# A nanobody against a bacterial GIY-YIG protein

Our target is a bacterial GIY-YIG domain-containing protein.

Target sequence: MAMSSEGKTSYFYVLHCRDGTLYAGYTTNLERRLKEHNTGIGAKYTRLKKRRPLRMIYAEAHPSRSAATKAEAAFKKRTRSQKNTFLIEQGIKIPFEKQKTCIIREEPIKDDQHAEKL

Starting nanobody, numbered sequentially along the chain: QVQLVESGGGLVQAGGSLRLSCAASRRTSGIKTMAWFRQAPGKEREFVAKIKWSDGSTTYGDSVKGRFTISRDKGKNTVYLQMDSLKPEDTAVYYCAASRIELSTGDEIFFQYWGQGTQVTVSS

In silico complex, binder last:
């Protein structure tokens, strides 16, 4: 579990939309956020009926909001092909419609070896 | 790597009782919610009950409320499902499941760990 100082975990997450597009976001509560998206009070992008219902296929725990939003931004910069590759590497099934559960990853212990002479 | 092992399934007559157990066979650090689901032949998997690991608070599916009780023993890393007043429509494979997040509902997409299931058959 991430070490958020406020006792809540920060998550970067990915939704697969009904129209086949992907949405990435940040939250401290995955269940609430998915419900908001699917009831039309989530993000402007996900309010469109053609995008609902949405399925949360991936989430990634981080120790802070800053770390989670940095991961979100990095994902958003990827091309769709690169996003697919990233998700497949996390164990997400192809086609994404077959992914039945949300894969939730704890933040890996940061590799300190390039920074470590410790 | 949580492994969940169910036990206690079997054949029982309508009106009878049965107690299922689910033991986590490895460390449960990071697990925040445990639950039971069931799947009858030809039907979709259905939420039965969940329990938050930290405070023991529970939620039940409408079809079992008042008849089933979920409980936990943190010392044994075990969750139980006491099933009373069993009906033939309770016949199903019962699955234990666990989640790394605290959940208010039984949305199965948030359960990362699943047991193999144990058969419960209620004869009329």
């Amino acid at each position: 579990m991430a070490m958020s100082s406020e006792g809540k975990t920060s998550y970067f997450y990915v939704l697969h939309c009904r129209d086949g597009t992907l949405y990435a976001g940040y939250t401290t509560n995955l269940e609430r956020r998915l419900k908001e998206h699917n009831t039309g009070i989530g993000a402007k992008y996900t309010r469109l009926k053609k995008r609902r219902p949405l399925r949360m296929i991936y989430a990634e725990a981080h120790p802070s909001r800053s770390a989670a939003t940095k991961a979100e931004a990095a994902f958003k910069k990827r091309t769709r092909s690169q996003k697919n590759t990233f998700l497949i590497e996390q164990g997400i099934k192809i086609p994404f419609e077959k992914q039945k559960t949300c894969i939730i990853r704890e933040e890996p212990i940061k590799d300190d070896q390039h920074a470590e002479k410790l | 790597q949580v492994q969940l092992v169910e036990s206690g399934g079997g054949l029982v007559q309508a009106g009878g009782s049965l107690r299922l157990s689910c033991a986590a066979s490895r460390r449960t650090s990071g697990i925040k919610t445990m639950a039971w689901f069931r799947q009858a032949p030809g039907k979709e998997r259905e939420f039965v009950a969940k329990i938050k690991w930290s405070d023991g608070s529970t939620t039940y599916g409408d079809s079992v409320k008042g008849r089933f009780t979920i409980s936990r023993d943190k010392g044994k890393n075990t969750v139980y499902l006491q099933m009373d007043s069993l009906k033939p429509e309770d016949t199903a494979v019962y699955y234990c499941a666990a989640s790394r997040i605290e959940l208010s509902t039984g949305d199965e997409i948030f359960f990362q760990y699943w047991g193999q299931g144990t058969q419960v058959t209620v004869s009329s």

None of these binders has been made or tested, so every structure and binding effect is a prediction.

## CDR3 and the target's hydrophobic patch

We begin with the nanobody mutant S104T+D107G+I109L, all in CDR3. S104 makes a backbone hydrogen bond to target E31, D107 grazes target L34, and I109 pairs backbone to backbone with target C102. Predicted binding is essentially unchanged, so the starting design remains the current lead. T104 adds a hydrogen bond to target E31, L109 rests against target M56 and T101, and G107 has no lasting contact. Extra contacts alone need not improve a design.

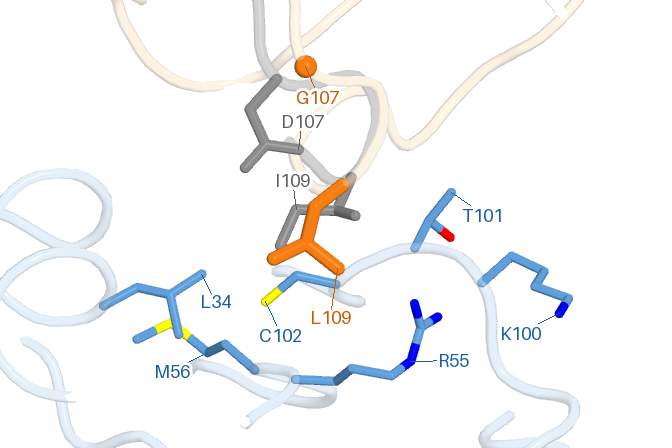
I109L and D107G near target L34, M56, T101 and C102, with old side chains gray, new ones orange and target residues blue. Here and below, any dashes link polar atoms that lie close in one sampled model; the description keeps to bonds found in a majority of the models.

Next comes R100K+T105P+F110Y. R100 leans on target E106, T105 hydrogen-bonds to target E31, and F110 nestles among target L30, E31, L34, M56 and C102. The result is a large predicted loss, with no reliable placement of the nanobody. Proline lacks a backbone NH, and tyrosine brings a hydroxyl into a mostly greasy patch, but we cannot separate the three swaps.

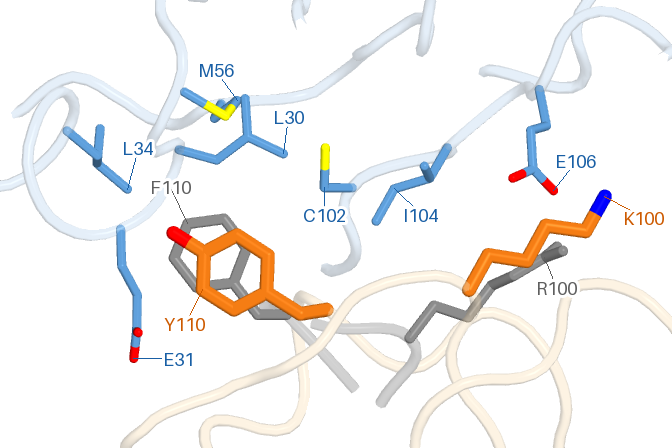
F110Y and R100K with target L30, L34, M56 and E106.

In I101V+F110K, we shorten the isoleucine touching target L30 and replace that same phenylalanine with lysine. This is predicted to destabilize the complex severely, leaving no trustworthy contacts to inspect. A charge in the hydrophobic patch is the natural suspect.

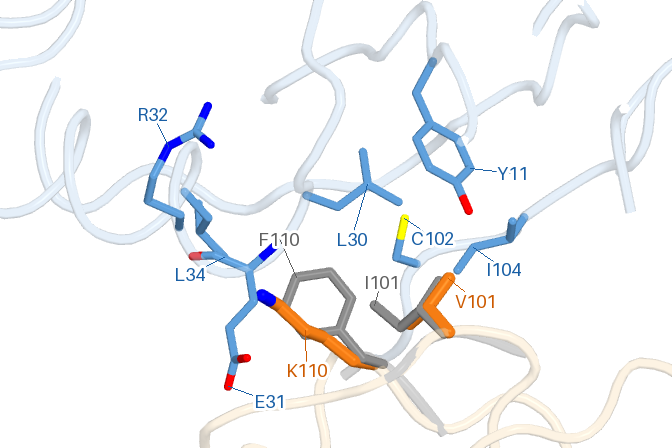
F110K and I101V, overlaid on the lead's pose, near target Y11, L30 and L34.

What about F110K alone, exchanging only the ring in that patch? Again the predicted loss is large and the binding mode uncertain. This swap is therefore enough to do the damage, probably because lysine cannot reproduce the ring's packing and its charge is costly to bury.

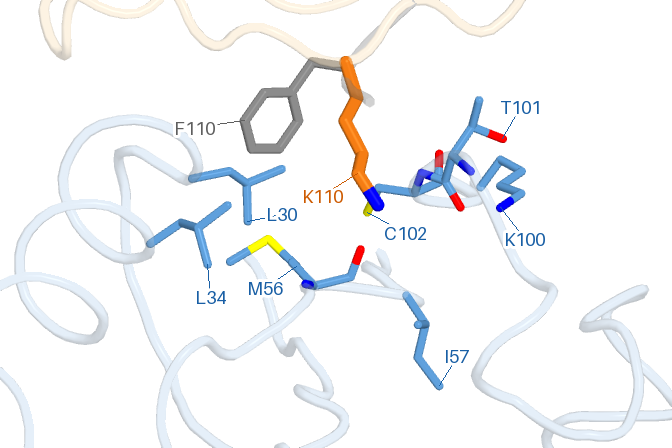
F110K, overlaid on the lead's pose, beside target L30, L34, M56 and C102.

T105F+D107E+F110G changes a hydrogen-bond partner of target E31, the aspartate skimming target L34, and the ring. It is computed to be strongly unfavorable, and no convincing complex emerges. Glycine would leave the patch uncovered, and losing the threonine hydroxyl may add to the cost.

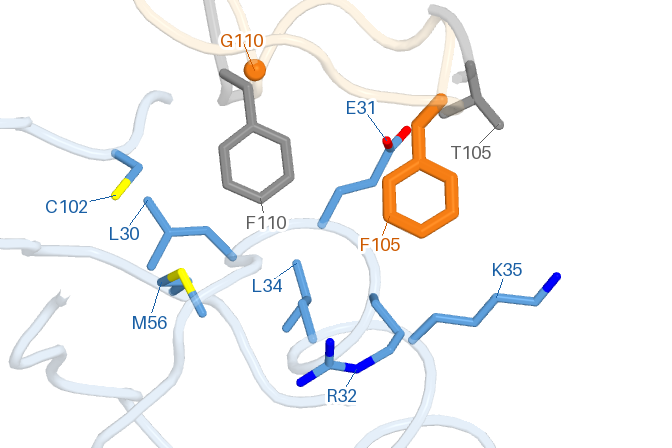
F110G and T105F, overlaid on the lead's pose, with target E31, L34 and M56.

## The flanks at target E31, I104 and E106

Now consider R100M+L103D, where the arginine lies against target E106 and the leucine against target E31. We get a predicted loss. The nanobody shifts: M100 settles on target I104, D103 hardly reaches target E31, and binder S104 loses its backbone bond to that glutamate. Repulsion between the two carboxylates is a plausible cause, though neither swap is isolated.

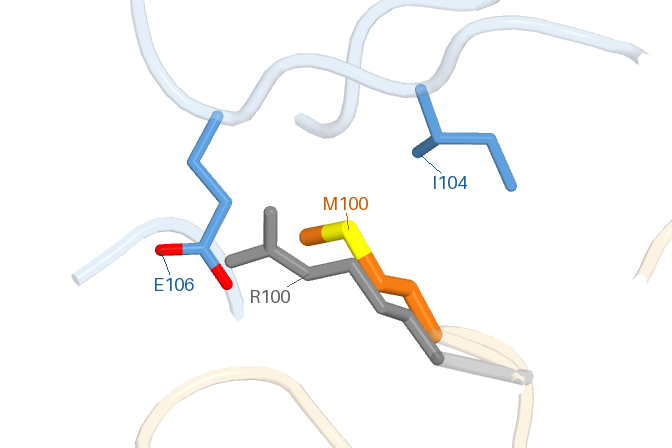
R100M beside target I104 and E106.

I101T+F111L+Q112R alters residues that respectively touch target L30, brush target T101 and rest on target I104. A large predicted loss follows, without a dependable pose. Putting more polar or charged groups beside the target's leucine and isoleucine may be responsible.

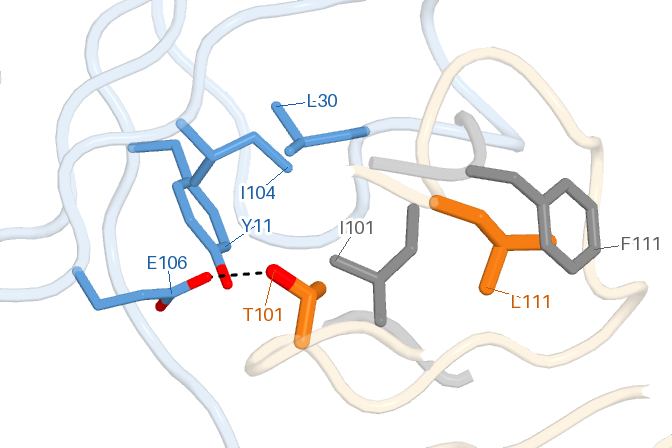
I101T and F111L with target Y11, L30, I104 and E106.

With R100D+S104R+F111W, we change the neighbor of target E106, a serine bonded to target E31, and the ring grazing target T101. The combination is predicted to destabilize the complex greatly, and its geometry is unresolved. Aspartate could repel target E106, or the two bulkier side chains could crowd the loop.

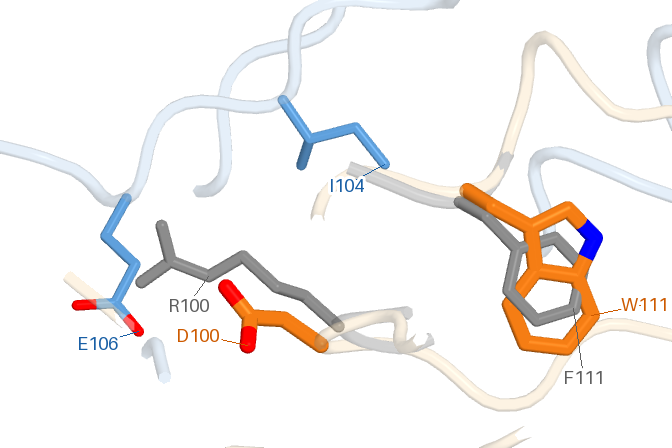
R100D and F111W, overlaid on the lead's pose, with target I104 and E106.

## Nonpolar side chains around target L30

I101L+F110R replaces two residues that both contact target L30. This is computed to be highly unfavorable, and the nanobody finds no well-defined position. Isoleucine to leucine is conservative, so the likelier cause is arginine, which would put a charge in the patch as lysine does.

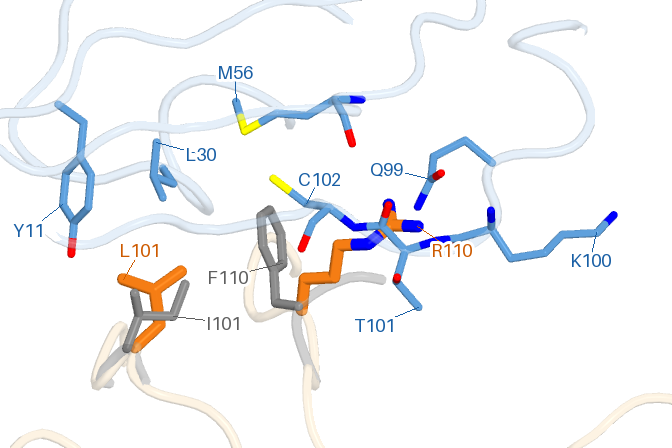
F110R and I101L, overlaid on the lead's pose, near target Y11, L30, M56 and C102.

Take I101V+S104Q, again at the contacts with target L30 and E31. The prediction hardly moves, and we keep the current lead. V101 now lies against target I104, while Q104 retains the backbone bond to target E31. A bond made through the backbone can plausibly survive some changes of side chain.

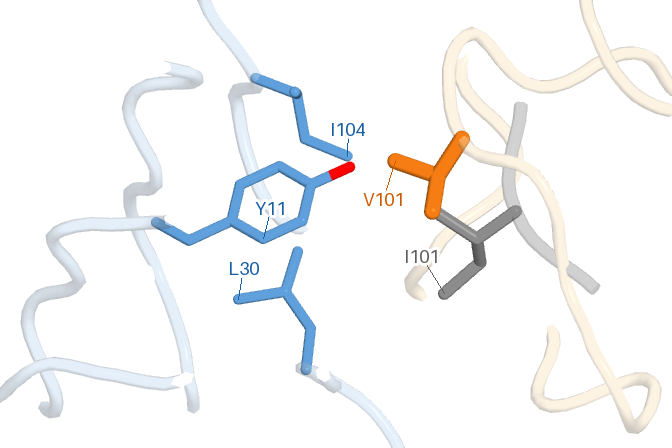
I101V among target Y11, L30 and I104.

The single swap F111I replaces the ring that only brushes target T101. Here we see a predicted gain, and this mutant becomes the current lead. I111 has no persistent target contact, although binder I101 picks up packing against target E31. The benefit may be indirect, through how the loop settles.

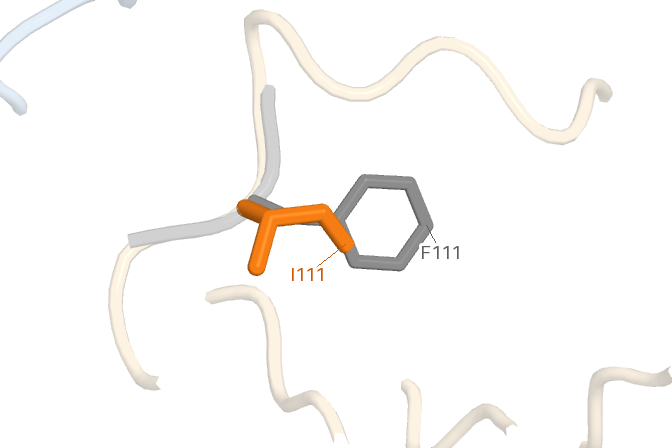
F111I, with no target residue close enough to be drawn.

Carrying F111I forward, we try F110V next door, shrinking the residue that covers target L30, L34 and M56. The predicted loss is large, with no credible docking arrangement. Valine is nonpolar too, so hydrophobicity alone seems insufficient. The patch probably needs phenylalanine's reach and flat shape.

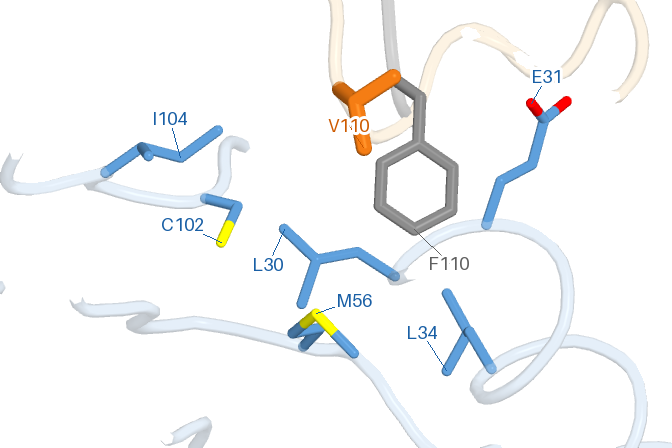
F110V facing target L30, L34, M56 and C102.

R100Q+I101V comes next. In the current lead, R100 touches target I104 and forms a salt bridge with target E106, while I101 contacts target Y11 and E31. The pair is computed to be about neutral and is not kept. Q100 holds on to target I104 without the salt bridge, and V101 only skims target Y11, L30 and I104. Binder I109 gains packing against target R55, M56 and T101, which may compensate.

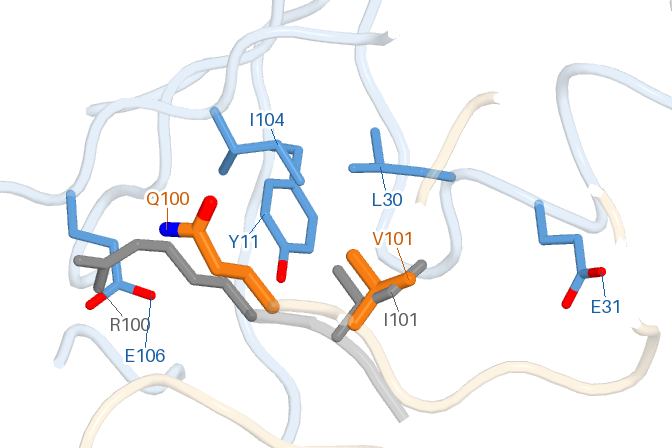
R100Q and I101V with target Y11, L30, E31, I104 and E106.

## The backbone pairing and the acidic edges

In E102P+I109T, the glutamate is just within reach of target E31, and the isoleucine supplies the backbone pairing with target C102. This mutant is predicted to stabilize the complex, so both swaps join F111I in the current lead. P102 still only grazes the target and T109 keeps the pairing, so the contacts do not explain the gain. Proline might stiffen the loop, or removing an acid near target E31 might ease repulsion, but the threonine could matter too.

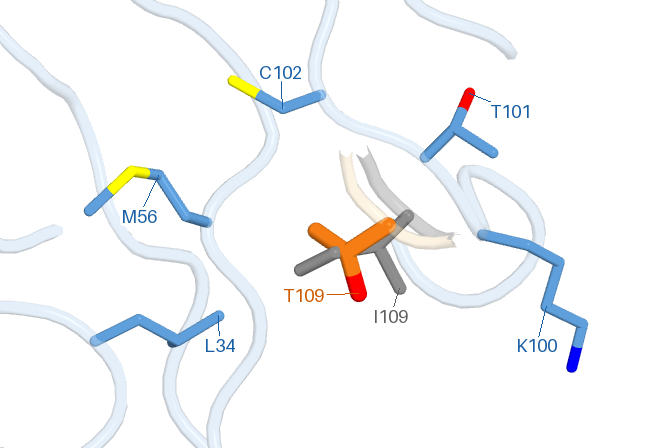
I109T near target L34, M56, T101 and C102.

From there, P102W+L103S changes two residues that now both touch target E31 only lightly. There is no appreciable predicted change, and the current lead stands. Both new side chains remain peripheral, but the nanobody moves. Binder E108 gains contact with target K100 and T101, binder R100 loses its packing against target E106, and binder S104 and T105 lose their backbone bonds to target E31. These changes may roughly cancel.

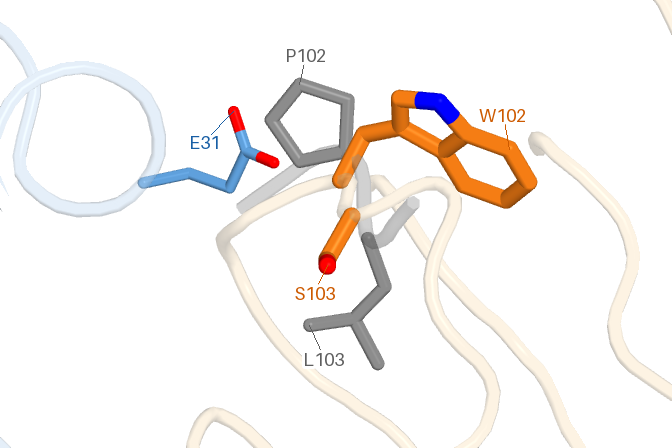
P102W and L103S beside target E31, with the lead overlaid on the mutant's pose.

G30S+K52L+R100P spans all three CDRs. G30 in CDR1 just reaches target E106, K52 in CDR2 has no regular target contact, and R100 lies against target E106 in a salt bridge. The mutant is computed to be favorable and becomes the current lead. S30 hydrogen-bonds to target E106, P100 sits against target I104 and E106, and L52 still makes no lasting contact. Elsewhere, binder S104 adds a hydrogen bond to target E31, and binder Q112 adds one to the backbone of target I104. The new bonds and compact packing may outweigh the lost salt bridge, though no single swap can take the credit.

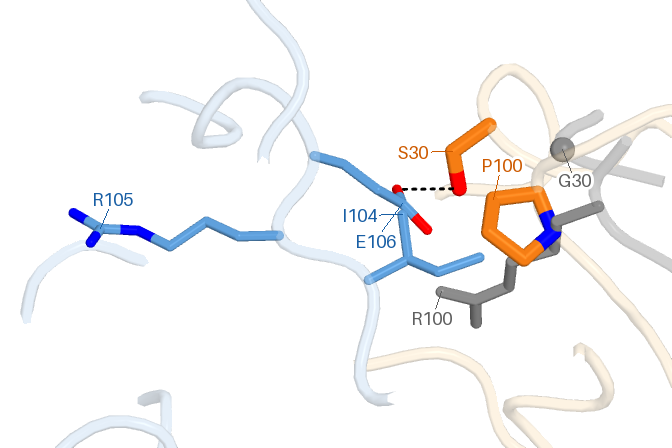
R100P and G30S with target I104, R105 and E106.

## The whole interface

That mutant is our best design overall. It carries G30S+K52L+R100P+E102P+I109T+F111I, with a large predicted gain over the start and a confidently modelled interface.

Final nanobody: QVQLVESGGGLVQAGGSLRLSCAASRRTSSIKTMAWFRQAPGKEREFVAKILWSDGSTTYGDSVKGRFTISRDKGKNTVYLQMDSLKPEDTAVYYCAASPIPLSTGDETFIQYWGQGTQVTVSS

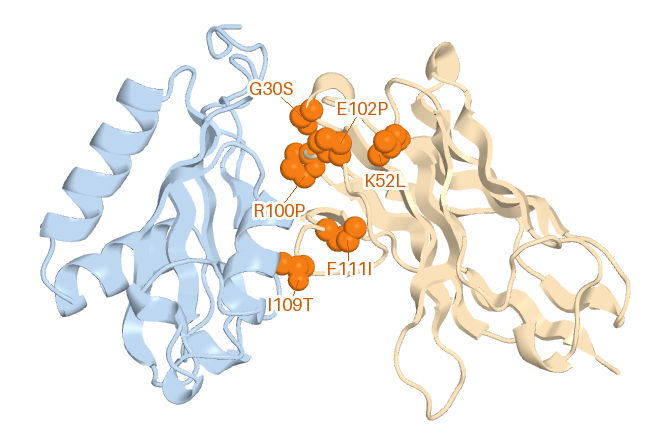
The final complex, with the target pale blue, the nanobody pale orange and side chains that differ from the start as orange spheres.

So what does this target want? Above all, the predictions favor phenylalanine at binder position 110, covering target L30, E31, L34, M56, C102 and I104. Nonpolar residues support it, with isoleucine at binder 101, where valine is tolerated, and leucine at binder 103.

Around that core, they favor neutral hydrogen-bond donors facing the target's glutamates: binder S104 and T105 for target E31, and binder S30 and Y113 for target E106. Binder 109 pairs with the backbone of target C102 whether it is isoleucine, leucine or threonine, while binder Q112 bonds to the backbones of target C102 and I104. Isoleucine is preferred over phenylalanine at binder 111, and prolines fit at binder 100 and 102, although each arrives alongside other swaps.

The clearest thing to avoid is a small or charged replacement for binder F110. More tentatively, because the evidence comes from combined swaps, the predictions argue against acids at binder 100 or 103, against losing binder T105, and against adding polarity or charge beside target L30 and I104.